User: The target is a DUF1877 domain-containing protein from Bacteroidota.

Target sequence: MSAIAEFRIIETNKLDELKEKSEVKTVKKGLFKKEKIDEFWTFLDSNSEKLKDFDWSGYVFGNLLIFLQEKKEINILDSEHDSIANWISEKRGISTIIFTYKLKELYLEKLNSVNITTEELIEFNKDFSEDSDPEFAKAELEGIKAISENLEKLTDNSKVIILTVG

Starting binder: SREMRRLVWGLLYFVIRGKLRAAGVKSRKLIKKAFKHVQKMSEDVDFDSPDQIEAYLEEALEFISEFVALAVALGLNDSDDD

This is the structural model for those sequences.
């Protein structure tokens, strides 16, 4: 079963409400009756635009983002909205990463110019996740392209890119 | 399955990183140490069993909370680490 990676673009001022909606709420309907309310996907889908499909396994982003940080000094995980992304990840059980315009300014040019080979990725993947599959490394290269293409859609701080893997 | 293990480990890494950074602990070495520990906790987990995955996640999240609390108690928050 493959994990699905989805990229969305959303207004920055929607992030606090998205965080609030990530938690399933228990609401009392009487003395002894409770109801669970889950508004996360409805809110996300209504307030964001889905971007181009990622046709490869979404699993790649777990390894890839850490490789970029540890081996290439491309700290794309250092988002201004880390606390929101982490809250959503924990409450939803899906990896959630928020890319910002500041990250675009800091890292997009470096990401587009850096030389990354499947051999480097395989070596990292052996150490990080005990997995040396060359097809996984090839999919990681496609993940780099996807991150780059989606970062280019940011024009200022008014919007962010959300990546969910899960 | 191997694929499910990748997904679960990816999630746990991001949770570890996020909780440590939220507490002011930005050390990549501490993040990696906690991550290696939760990977070792999965040694006997059947990643084709949803019940075992759920039990593992519950234990790992509890460990992560304790690890963060210990790091703060030891005064490691706001430390820089290469």
């Amino acid at each position: 079963m493959s994990a699905i990676a989805e990229f969305r673009i959303i207004e920055t001022n929607k992030l606090d409400e998205l965080k609030e909606k990530s938690e399933v709420k228990t609401v009392k309907k009487g003395l002894f009756k409770k109801e669970k309310i889950d508004e996360f996907w409805t809110f996300l889908d209504s307030n964001s635009e889905k971007l181009k499909d990622f046709d490869w396994s979404g699993y790649v982003f777990g390894n890839l983002l850490i490789f970029l940080q540890e081996k290439k000094e491309i700290n794309i995980l250092d988002s201004e909205h880390d606390s929101i992304a982490n809250w959503i990840s924990e409450k939803r059980g899906i990896s959630t990463i928020i890319f910002t315009y500041k990250l675009k300014e800091l890292y997009l040019e470096k990401l587009n110019s850096v030389n990354i080979t499947t051999e480097e990725l395989i070596e990292f993947n052996k150490d990080f996740s005990e997995d040396s599959d060359p097809e996984f490394a090839k999919a990681e290269l496609e993940g780099i392209k996807a991150i780059s293409e989606n970062l280019e859609k940011l024009t200022d701080n008014s919007k962010v890119i959300i990546l969910t893997v899960g | 399955s191997r694929e499910m293990r990748r997904l679960v480990w990816g999630l746990l890494y991001f949770v570890i990183r996020g909780k440590l950074r939220a507490a002011g602990v930005k050390s990549r070495k501490l993040i990696k140490k906690a991550f290696k520990h939760v990977q070792k906790m999965s040694e006997d987990v059947d990643f084709d069993s949803p019940d075992q995955i759920e039990a593992y996640l519950e234990e790992a999240l509890e460990f992560i909370s304790e690890f963060v609390a210990l790091a703060v108690a030891l005064g490691l928050n706001d430390s820089d680490d290469d």

All structures and outcomes here are predicted, and none is measured.

What does the binder mutation G18S do?

Advisor: G18, in helix 1, only grazes target N86. The mutant ranks lower than the start. It has no reliable modelled pose, so contacts cannot explain why.

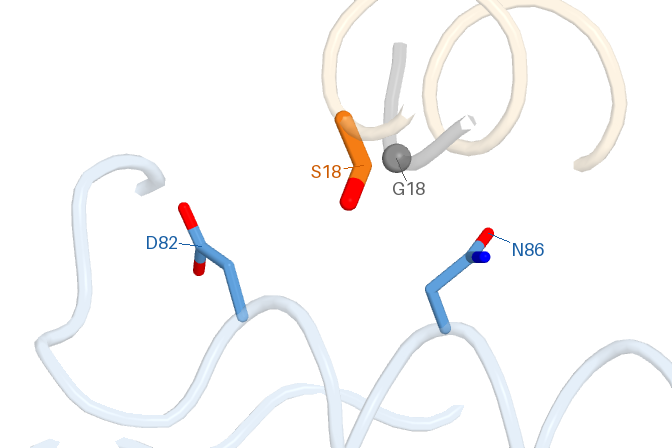
G18S near target D82 and N86, with the old side chain gray, the new one orange and target residues blue. In every panel, a dashed line is a polar contact in that particular model; the description keeps to bonds found in a majority of the models.

User: What about V15I?

Advisor: V15, also in helix 1, has no stable target contact. This mutant ranks higher and becomes the incumbent. I15 rests against target E90, probably helped by its extra carbon.

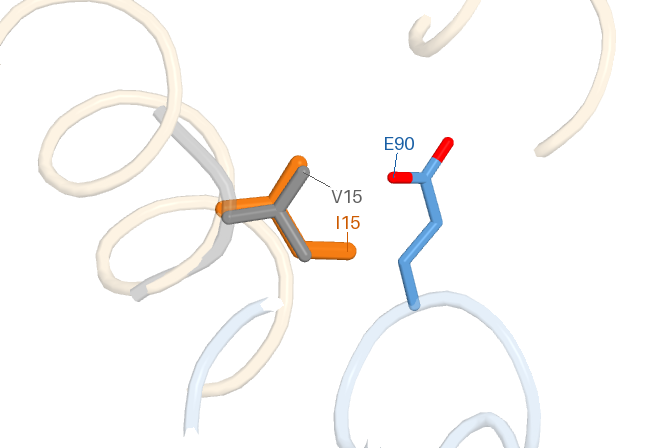
V15I beside target E90.

User: And K32R with F35Y?

Advisor: In helix 2, K32 forms a salt bridge with target D127, and F35 lies against target F128. The pair ranks higher, and both mutations carry forward. R32 bridges to target E70 as well as D127, and joins Y35 against F128. Arginine's broad charged tip may help, but neither mutation is tested alone.

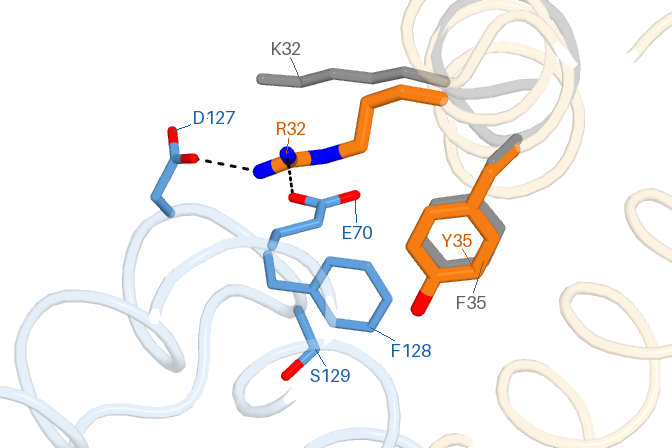
K32R and F35Y with target E70, D127, F128 and S129.

User: How does R17Y fare?

Advisor: R17, in helix 1, pairs with target D78 and D82, leans on L77 and hydrogen-bonds to its backbone. Tyrosine ranks lower than the incumbent. It still touches L77 and hydrogen-bonds to target Q69 and D78, which apparently cannot make up for the lost salt bridges.

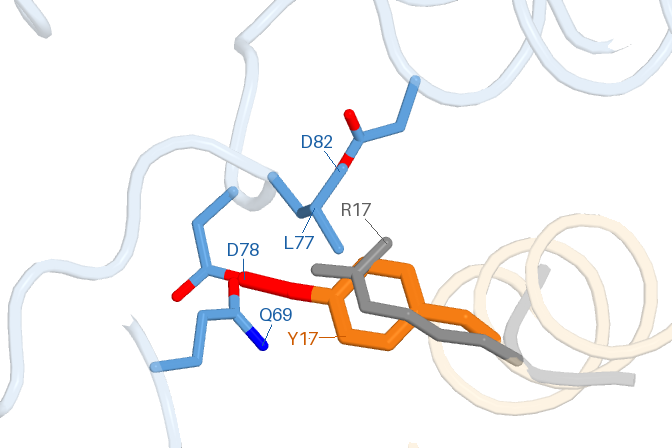
R17Y among target Q69, L77, D78 and D82.

User: What happens with R6K and Y35R together?

Advisor: R6, in helix 1, touches target Y59 and F136, hydrogen-bonds to Y59 and pairs with D131; binder Y35 meets target F128. The mutant ranks far lower. K6 holds D131 but loses both aromatic partners. R35 still contacts F128, adding a backbone hydrogen bond, while binder R32 loses target D127 and F128. Either mutation could be responsible.

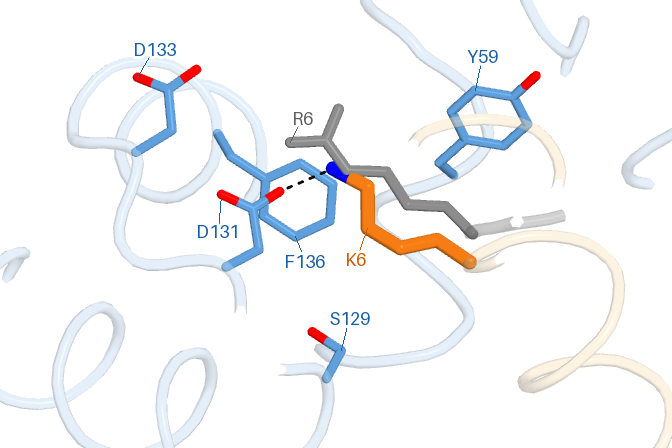
R6K with target Y59, S129, D131, D133 and F136.

User: And R32V?

Advisor: R32 links helix 2 to target E70, D127 and F128. With valine, the design ranks far lower. V32 makes no lasting target contact, probably because it is too short and lacks the charge to engage the acidic pair.

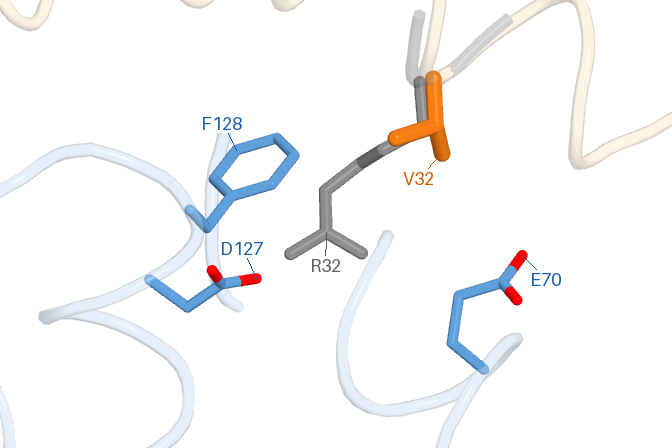
R32V near target E70, D127 and F128.

User: What does reversing a charge with R6E do?

Advisor: R6 contacts target Y59, F136 and D131. The mutant ranks about level with the incumbent, which stays. E6 remains against Y59 and hydrogen-bonds to target S129, but sits near the like charge of D131. The new bond may offset that repulsion, and a positive charge seems dispensable here.

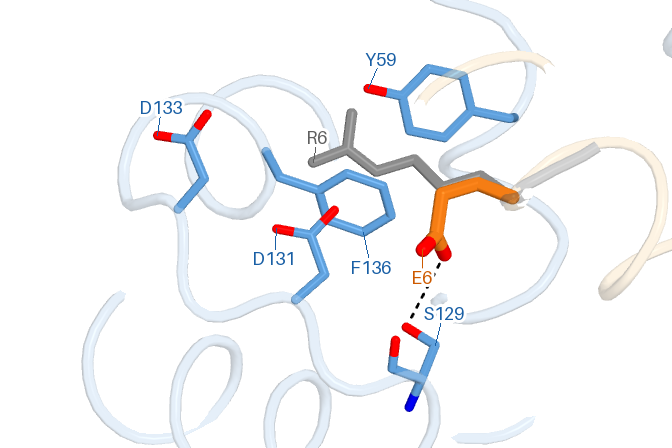
R6E with target Y59, S129, D131, D133 and F136.

User: How about R17M?

Advisor: R17 engages target L77, D78 and D82. Methionine ranks lower. It preserves the packing against L77 without the salt bridges or backbone hydrogen bond, suggesting that a long nonpolar chain does only part of arginine's job.

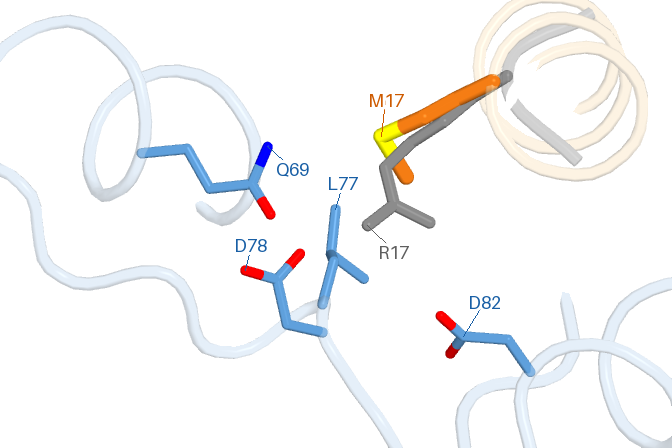
R17M among target Q69, L77, D78 and D82.

User: And R17I?

Advisor: This replaces the same arginine beside target L77, D78 and D82, and ranks far lower than the incumbent. I17 merely brushes target Q69 and L77. The shorter, branched side chain seems to sacrifice packing as well as charge.

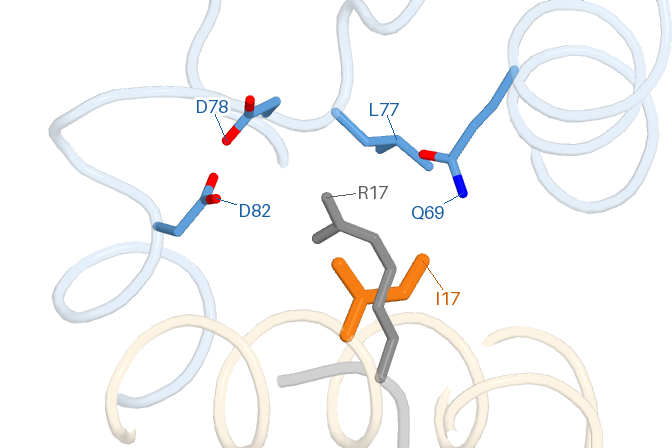
R17I among target Q69, L77, D78 and D82.

User: What comes of E3L with Y35I?

Advisor: E3, in helix 1, rests on target Y59, and binder Y35 on target F128. Together the mutations rank far lower. L3 keeps its partner, whereas I35 has no stable target contact. Losing the aromatic ring is a plausible cause, though the effects are not separated.

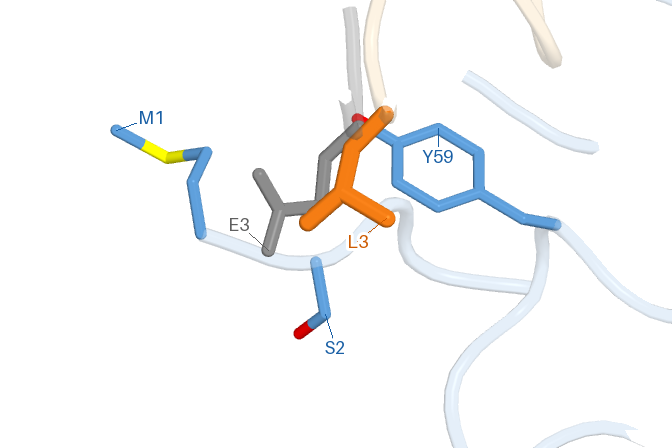
E3L near target M1, S2 and Y59.

User: What about L57K?

Advisor: L57 sits in helix 3, with no persistent target contact. The mutant ranks higher and takes over as incumbent. K57 makes no such contact either, so the interface does not explain the gain.

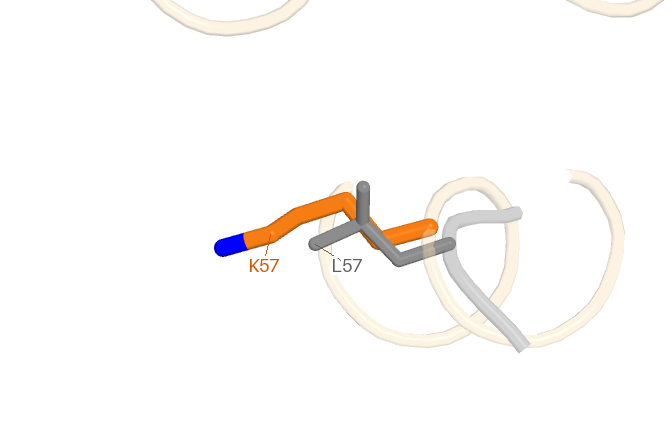
L57K, with no target residue near enough to draw.

User: How does R6Q compare?

Advisor: In this incumbent, R6 contacts target Y59 and F136 and pairs with both D131 and D133. Glutamine ranks higher and is kept. Q6 lies against Y59 and hydrogen-bonds to target S129, while binder R5 gains hydrogen bonds to the target backbone at S129 and E130. A neutral amide may suit this spot by reaching S129 as glutamate does, without repelling D131.

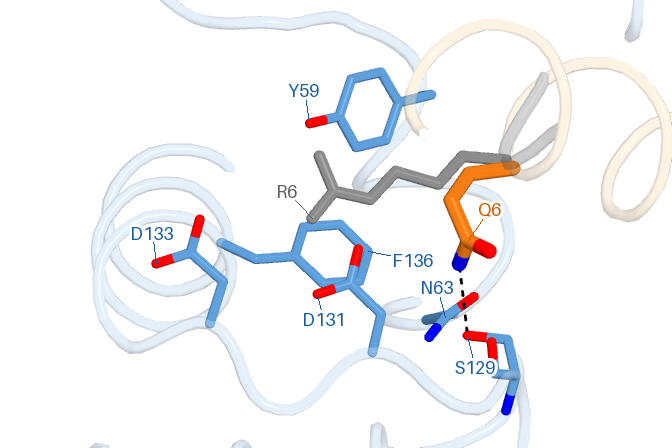
R6Q with target Y59, N63, S129, D131, D133 and F136.

User: And Y13T combined with R17Y?

Advisor: Y13, in helix 1, nestles against target I66 and F128, while binder R17 holds target L77, D78 and D82. This combination ranks far lower. T13 retains only I66; Y17 contacts target Q69, L77 and D78 but forms no salt bridges. R17Y alone ranks lower in an earlier background, and losing the ring at 13 may add to the cost.

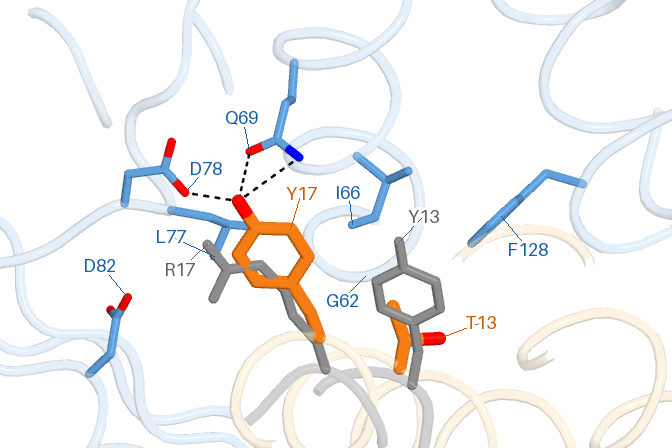
Y13T and R17Y with target residues including I66, Q69, L77, D78, D82 and F128.

User: What about E3P with R17I?

Advisor: E3 touches target Y59, and binder R17 meets target L77, D78 and D82. The result ranks far lower. P3 still touches Y59, but I17 only skims target I66 and L77. Proline can disturb a helix, yet R17I alone already brings a large drop, so proline's share is unclear.

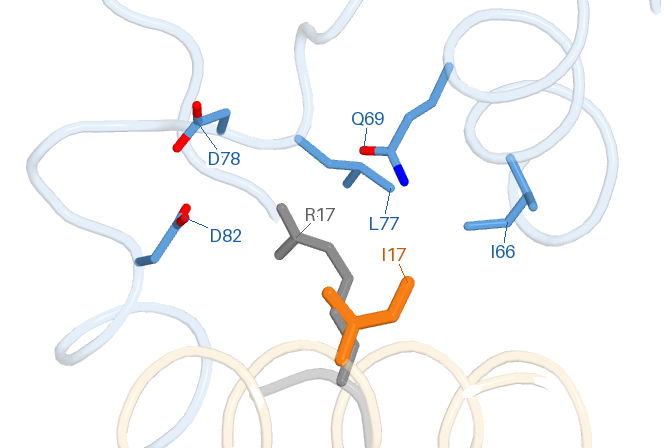
R17I near target I66, Q69, L77, D78 and D82.

User: What does W9K do?

Advisor: W9, in helix 1, lies against target S129. Lysine ranks lower. K9 keeps that contact and hydrogen-bonds to the S129 backbone, but binder R5 loses its bonds to target S129 and E130. Lysine may compete with R5 for this loop, or cover it less well than a broad ring.

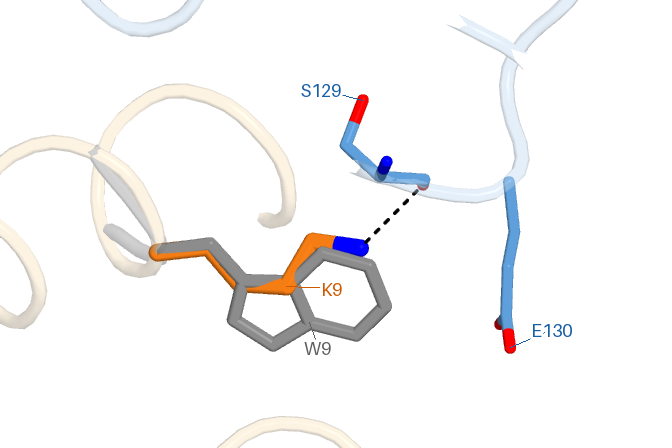
W9K beside target S129 and E130.

User: Which design ranks highest overall, and what does this target want from a binder?

Advisor: The incumbent carrying R6Q, V15I, K32R, F35Y and L57K ranks far higher than the start, and its interface is predicted with confidence.

Final binder: SREMRQLVWGLLYFIIRGKLRAAGVKSRKLIRKAYKHVQKMSEDVDFDSPDQIEAYKEEALEFISEFVALAVALGLNDSDDD

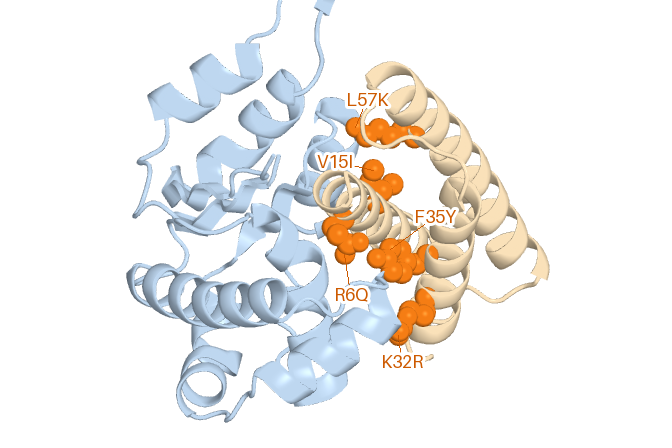
The final complex, with the target pale blue, the binder pale orange and side chains that differ from the start as orange spheres.

The predictions favor a nonpolar face on helix 1, bordered by positive charges. Binder L7 meets target Y59 and V165, binder L11 meets target G93 and I94, and binder F14 meets target L77 and I97, though none of these positions is varied. Isoleucine is preferred to valine at 15, and tryptophan to lysine at 9.

Arginine is favored at binder position 17, facing target D78 and D82, and at 32, facing target E70 and D127. Position 6 does best with neutral glutamine despite the acidic target residues nearby. Aromatic rings at 13 and 35 appear to suit target F128, although that evidence comes from paired mutations. Away from the interface, lysine is preferred to leucine at 57.

The predictions argue against serine at 18, uncharged replacements at 17, and especially short, branched side chains at 17 or 32, where both reach and charge seem to matter.